# Shaping a minibinder against a leucine-rich repeat domain

A phenylalanine juts from a short helix near the end of the target, a leucine-rich repeat domain from Pentapetalae plants. With its aromatic neighbours it forms an oily patch beside an exposed strand edge, and here a 75-residue minibinder sits. Everything said here about structures and binding comes from computation, not measurement.

Target sequence: MLKLRWTNLSGLVPLFLSQLTNLNFLDLSFNNLTGSITLELAKLTKLGALHLDRNKLIGTIPESFGAFIENDPDLYLSHNRLTGDIPKSLGYIKFTVIDFSRNQLTGDFSMFFWDK

Starting binder: MSKEMKKLVKKSVKTVLENGWTEIAPLEFVKKKSKKITLYLNLEGETMEVTVDKGGKKRLYIFNLTEENIQHLVQ

Predicted complex (target, then binder):
């Protein structure tokens, strides 16, 4: 488990974190992280929770986050500047909680709720 | 809460009820098809909280409260 909440982190999400593939919990919330979410974070397939909320992250949620189906982590992405559609690959993951709020995300998310 | 948000909440409640949802508590609505879906309008957070219950397993999704997101849910 790695908790770096409220540690004044700035700049990009550190790439070396993607190498810590045995992490079960990663909290980077309440910092000043900027730039896009690195797609390599999806390598952390043993996570039970990922907190990226309350930063200044931009760009889209990576399609690579579909790899989290291996352990179905909770995802907290709120209070950022994320844009674009929520990736359809997330529809296969059995999250207990996912928070997309307080971003500029778009798209039709009805696929999460209703059978087709 | 802003005047715009109050107007949005009134419109959202009307839209939700017109689409066959049942209000089970203040600002909390349920609809059941193949699974049970509960909508809670969180005024303080200005969010909509959607709980999907299928076979006892519950998933919670949190989105901005917007007219577009309400329409996507209730259609």

That phenylalanine is target F113, surrounded by binder side chains including V50, V52, Y61, F63 and L73. The binder's fifth strand pairs with the target's edge through the backbones of L60 and I62. Each mutant is built on the running best, initially this starting binder, and compared with it.

## The end of the paired strand

As a result of N64→A, much of the predicted affinity is lost. Binder N64 hydrogen-bonds to the backbone of target R102 and N103, which alanine's methyl group cannot do, and the mutant has no reliable placement on the target. The amide probably pins down this end of the strand.

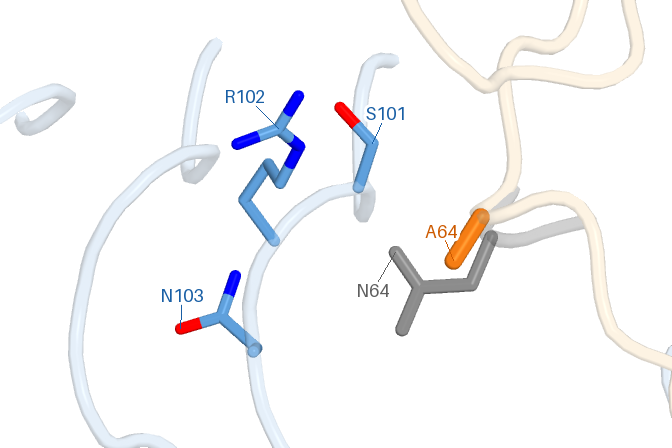
N64→A beside target S101, R102 and N103, with the old side chain gray, the new one orange and target residues blue. The close-ups each come from a single predicted structure, whose polar contacts are dashed; the text follows the consensus of the predictions, so the two can differ.

## Strands and loops around the aromatic patch

With K54→E, the binder is predicted to bind more readily. Neither side chain touches the target steadily, although binder K35 now rests against target W114. The contacts offer no clear explanation for the gain. E54 joins the running best.

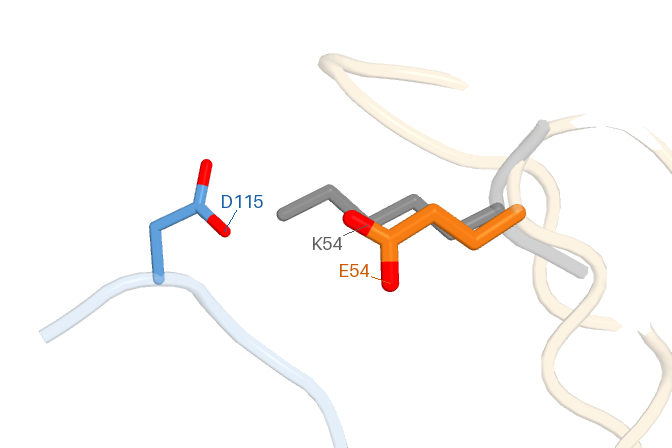
K54→E, shown with target D115.

Predicted binding, given S34→H and V50→F, drops sharply. Binder S34 hydrogen-bonds to target D115 and V50 lies against target F113, whereas the mutant yields no trustworthy complex. Both replacements are bulkier, so crowding is plausible, but either could be responsible.

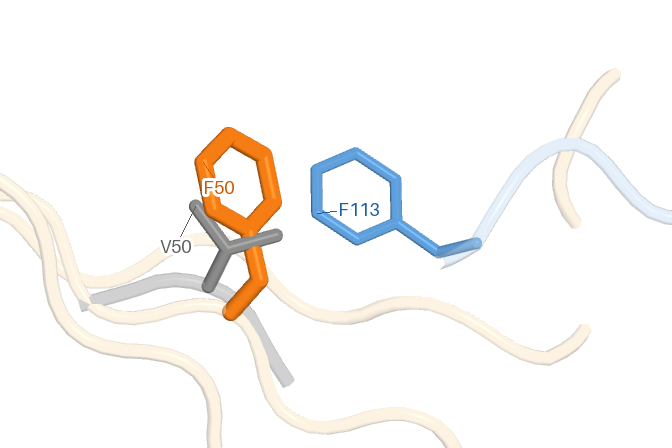
V50→F beside target F113.

Introducing I62→N and F63→W lowers the modelled affinity. Binder N62 keeps the backbone pairing and adds a hydrogen bond to target D99. W63 still meets target F109 and F113 but loses F100, and the binder's W21 and K35 leave target W114. The larger ring may fit the patch poorly, though the strand may also miss isoleucine, which favors an extended backbone.

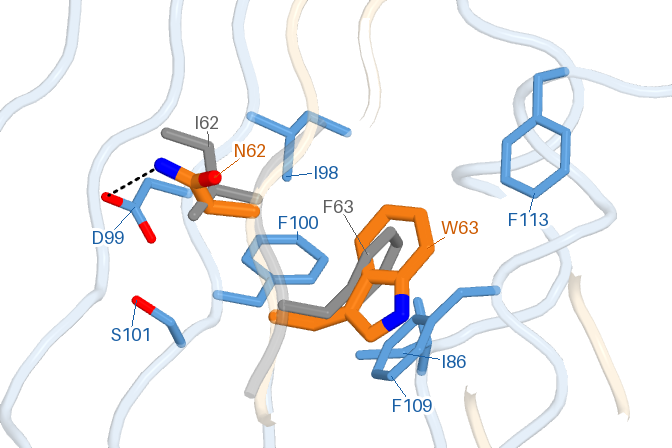
I62→N and F63→W among target residues including D99, F100, F109 and F113.

R59→S and L60→N, within the paired strand, have a neutral influence on computed binding. Binder position 59 trades packing against target K94 and F95 for a hydrogen bond to the F95 backbone, while binder E54 gains a salt bridge to K94. N60 preserves both the backbone pairing and the contact with target V97. Gains and losses may cancel, and the running best stays.

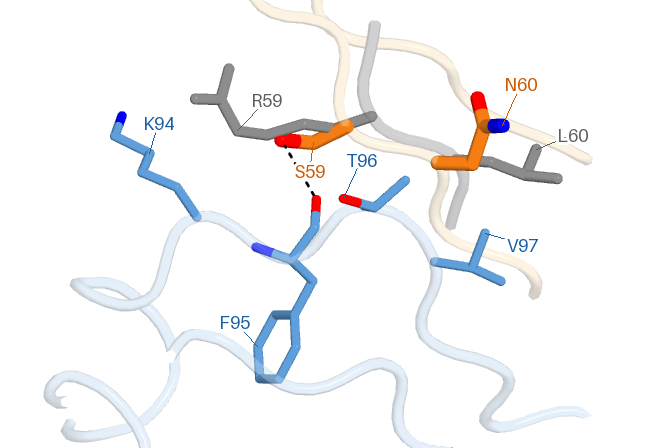
R59→S and L60→N along target K94, F95, T96 and V97.

L39→Q leaves the predicted stability of the complex about the same. Binder L39 has no lasting target contact, while glutamine reaches the backbone of target F113. Binder S34 and K35 lose hydrogen bonds to the target, perhaps offsetting the new one. The swap is set aside.

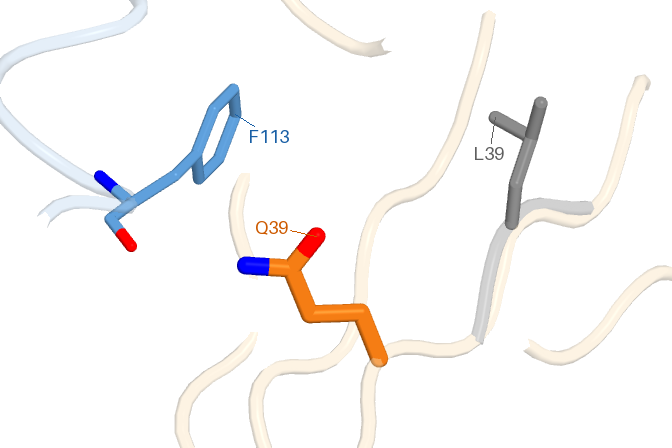
L39→Q near target F113, with the old binder laid onto the new pose.

After K35→Y and K57→Y, predicted affinity is neither gained nor lost. Binder position 35 gives up its salt bridge to target D115 and its contacts with F113 and W114, instead lying against D115 and bonding to its backbone. Y57 hydrogen-bonds to target T96, where lysine had no steady partner. These rim positions seem to accept different arrangements, and neither swap is kept.

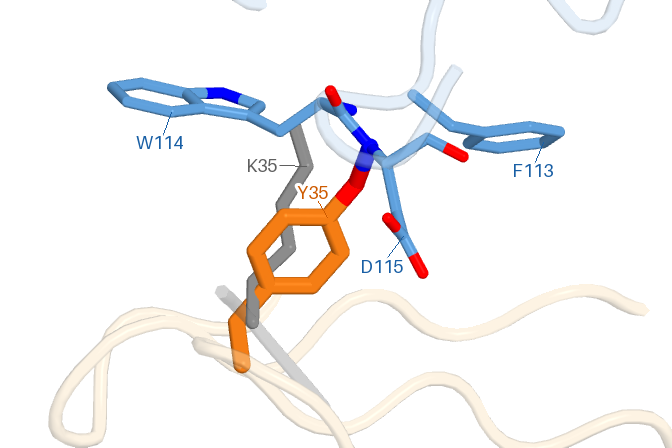
K35→Y beside target F113, W114 and D115.

## Along the strand edge

Carrying K58→M and L60→S, the binder is expected to bind less readily. Binder position 58 only grazes target T96 either way. S60 retains the backbone pairing but loses leucine's contact with target V97. Since the earlier asparagine keeps that contact, serine may be too small. Yet the preceding mutant loses the same contact at no net cost, and M58 could contribute.

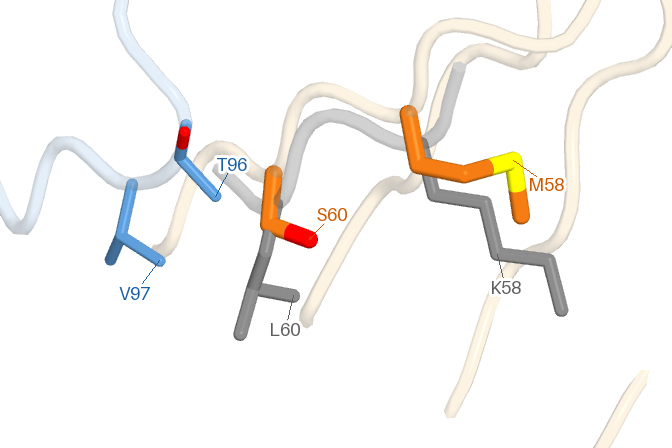
K58→M and L60→S opposite target T96 and V97.

Modelled binding, given G45→P and I62→M, stays level. The binder loses the backbone hydrogen bond from position 45 to target R102, but its E46 picks up a salt bridge to that arginine. M62 reproduces isoleucine's pairing and its packing against target D99, as a flexible hydrophobic chain reasonably might. The running best is unchanged.

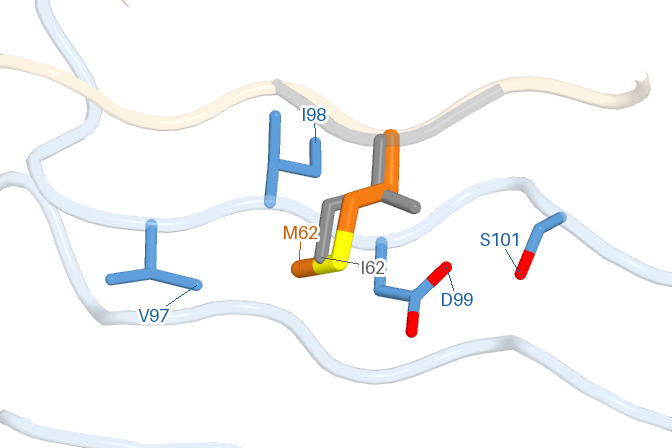
I62→M alongside target V97, I98, D99 and S101.

## The binder's helices and neighbouring strands

Introducing K36→N and H72→Y raises the predicted affinity. Binder position 36 makes no steady target contact before or after. H72 bonds to the backbone of target G107 and touches D108, whereas tyrosine spreads across G107, D108 and F109. Binder L39 and M48 also settle against target F113 and F109, respectively. Fuller coverage of the aromatic patch is a likely reason, although the swaps are not tested separately. Both enter the running best.

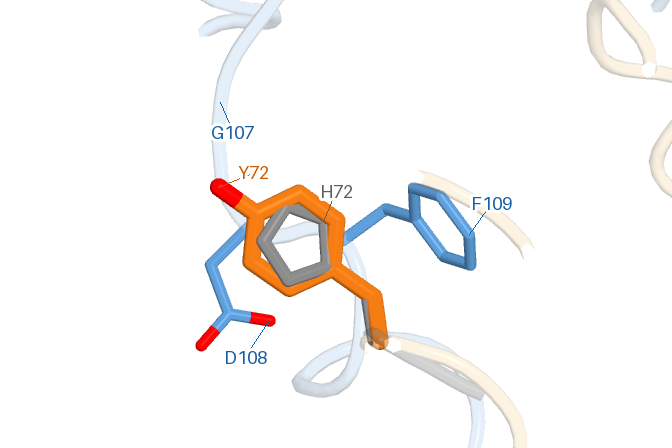
H72→Y beside target G107, D108 and F109.

I62→H and N64→S, in the paired strand, disfavor predicted binding. Binder H62 keeps isoleucine's contacts, but S64 bonds only to the backbone of target R102, letting go of N103. Together with the alanine result, this suggests that asparagine's reach and amide group matter, though histidine may share the blame.

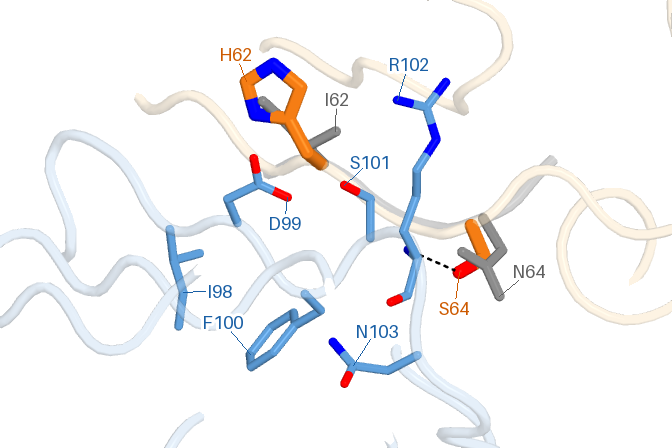
I62→H and N64→S along target I98 through N103.

V16→L leaves the modelled complex about as stable as before. This position in the binder's first helix has no steady target contact with either side chain. Binder M48 slips off target F109 without evident cost, and V16 stays.

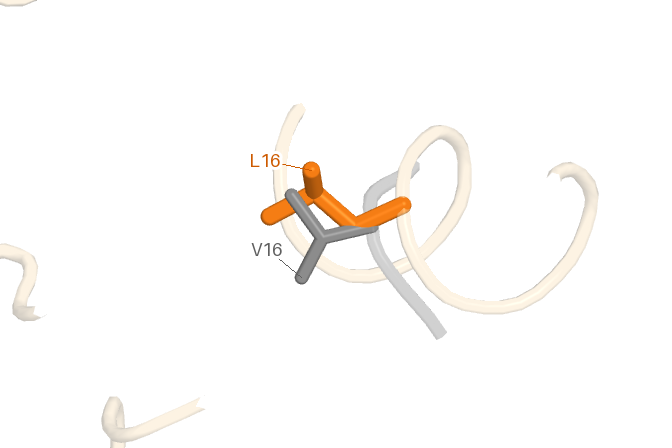
V16→L, with no target residue near enough to draw.

As a result of E54→D and Q75→S, computed affinity shows no clear change. In the running best, binder E54 lies near the like charge of target D115, and Q75 hydrogen-bonds to target D108 and S110. The shorter replacements do neither, so relief from repulsion may balance the lost bonds. Neither is carried forward.

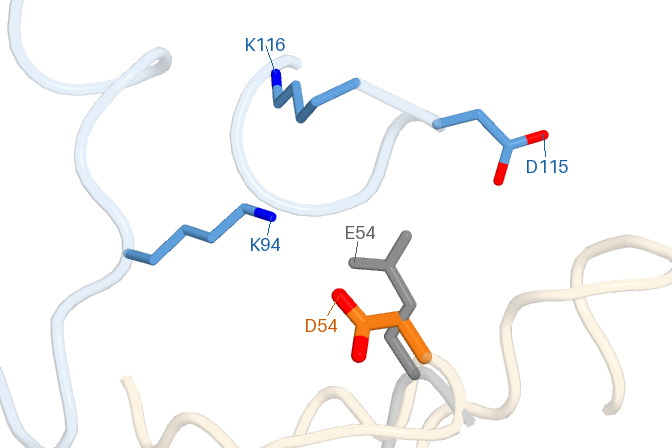
E54→D, shown with target K94, D115 and K116.

## Facing the target's short helix

With V52→I and L73→R, the binder is predicted to bind far less readily. Binder V52 and L73 both press against target F113, and the mutant cannot be placed with confidence. Burying arginine's charge in an oily patch is a likely penalty, although isoleucine's extra carbon could also crowd it.

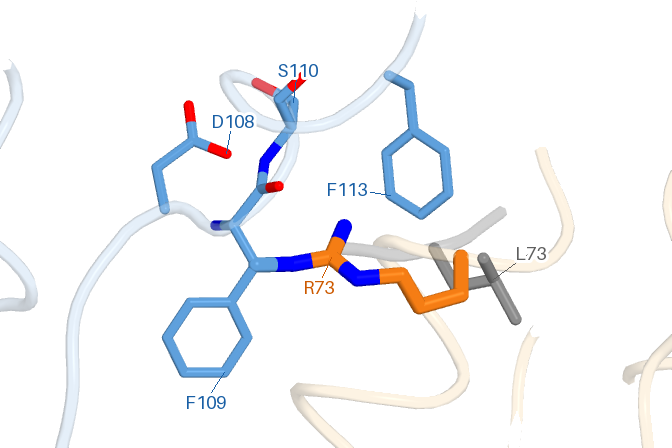
L73→R near target D108, F109, S110 and F113.

Predicted binding, given L39→Q and Y61→F, rises greatly. Binder position 39 trades packing against target F113 for a hydrogen bond to D115, which also gains a salt bridge from binder K33. F61 keeps tyrosine's contacts with target I98 and F112 and adds F113. Removing the hydroxyl plausibly suits this nonpolar pocket. The earlier neutral result for L39→Q points toward F61, but the surrounding sequence now differs and the swaps may cooperate. Both join the running best.

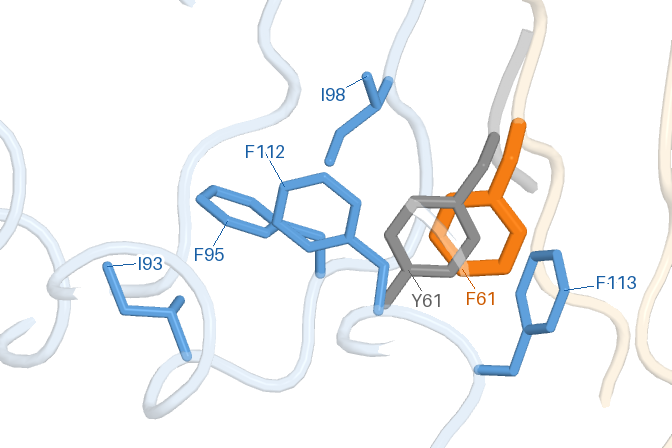
Y61→F among target I93, F95, I98, F112 and F113.

Introducing E44→K and F61→Y lowers the expected affinity. Binder position 44 has no steady target partner in either form. Y61 touches the same target residues as F61, but binder K33 and Q39 lose their links to target D115. This fits a preference for phenylalanine at 61, although the charge reversal at 44 may matter too. Neither swap is kept.

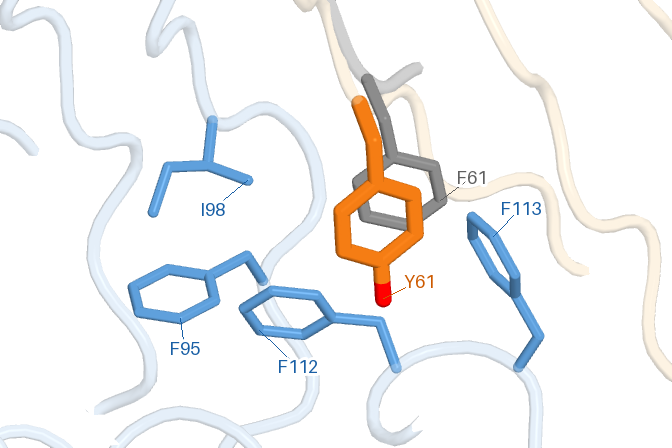
F61→Y among target F95, I98, F112 and F113.

## The whole interface

The best design overall carries K36→N, L39→Q, K54→E, Y61→F and H72→Y, and is predicted to bind far better than the starting binder.

Final binder: MSKEMKKLVKKSVKTVLENGWTEIAPLEFVKKKSKNITQYLNLEGETMEVTVDEGGKKRLFIFNLTEENIQYLVQ

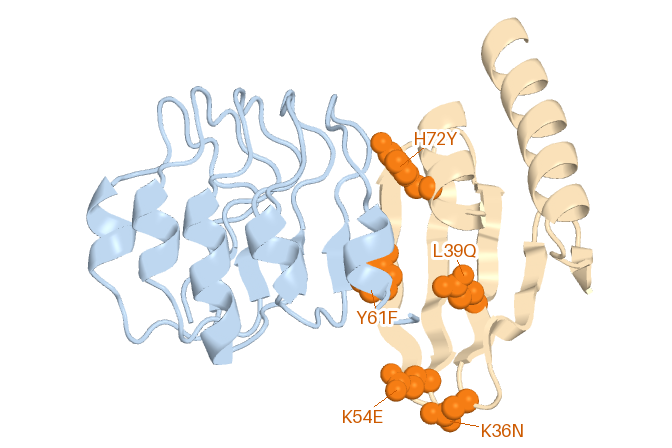
The final complex, with the target pale blue, the binder pale orange and side chains that differ from the start as orange spheres.

The predictions favor a binder strand that pairs with the target's T96 to S101 edge through positions 60 and 62, then ends in an asparagine at 64 that holds the backbone of target R102 and N103. Over the target's F109, F112 and F113, they favor a close nonpolar fit: phenylalanines at binder positions 61 and 63, valines at 50 and 52, leucine at 73 and tyrosine at 72. The rim is more forgiving, and in the best model binder K33 and Q39 meet target D115 while binder E54 meets target K94.

The clearest thing to avoid is shortening binder N64. Evidence from paired swaps also argues against extra bulk or charge around target F113, and against a hydroxyl on the ring at binder position 61 or a serine at 60.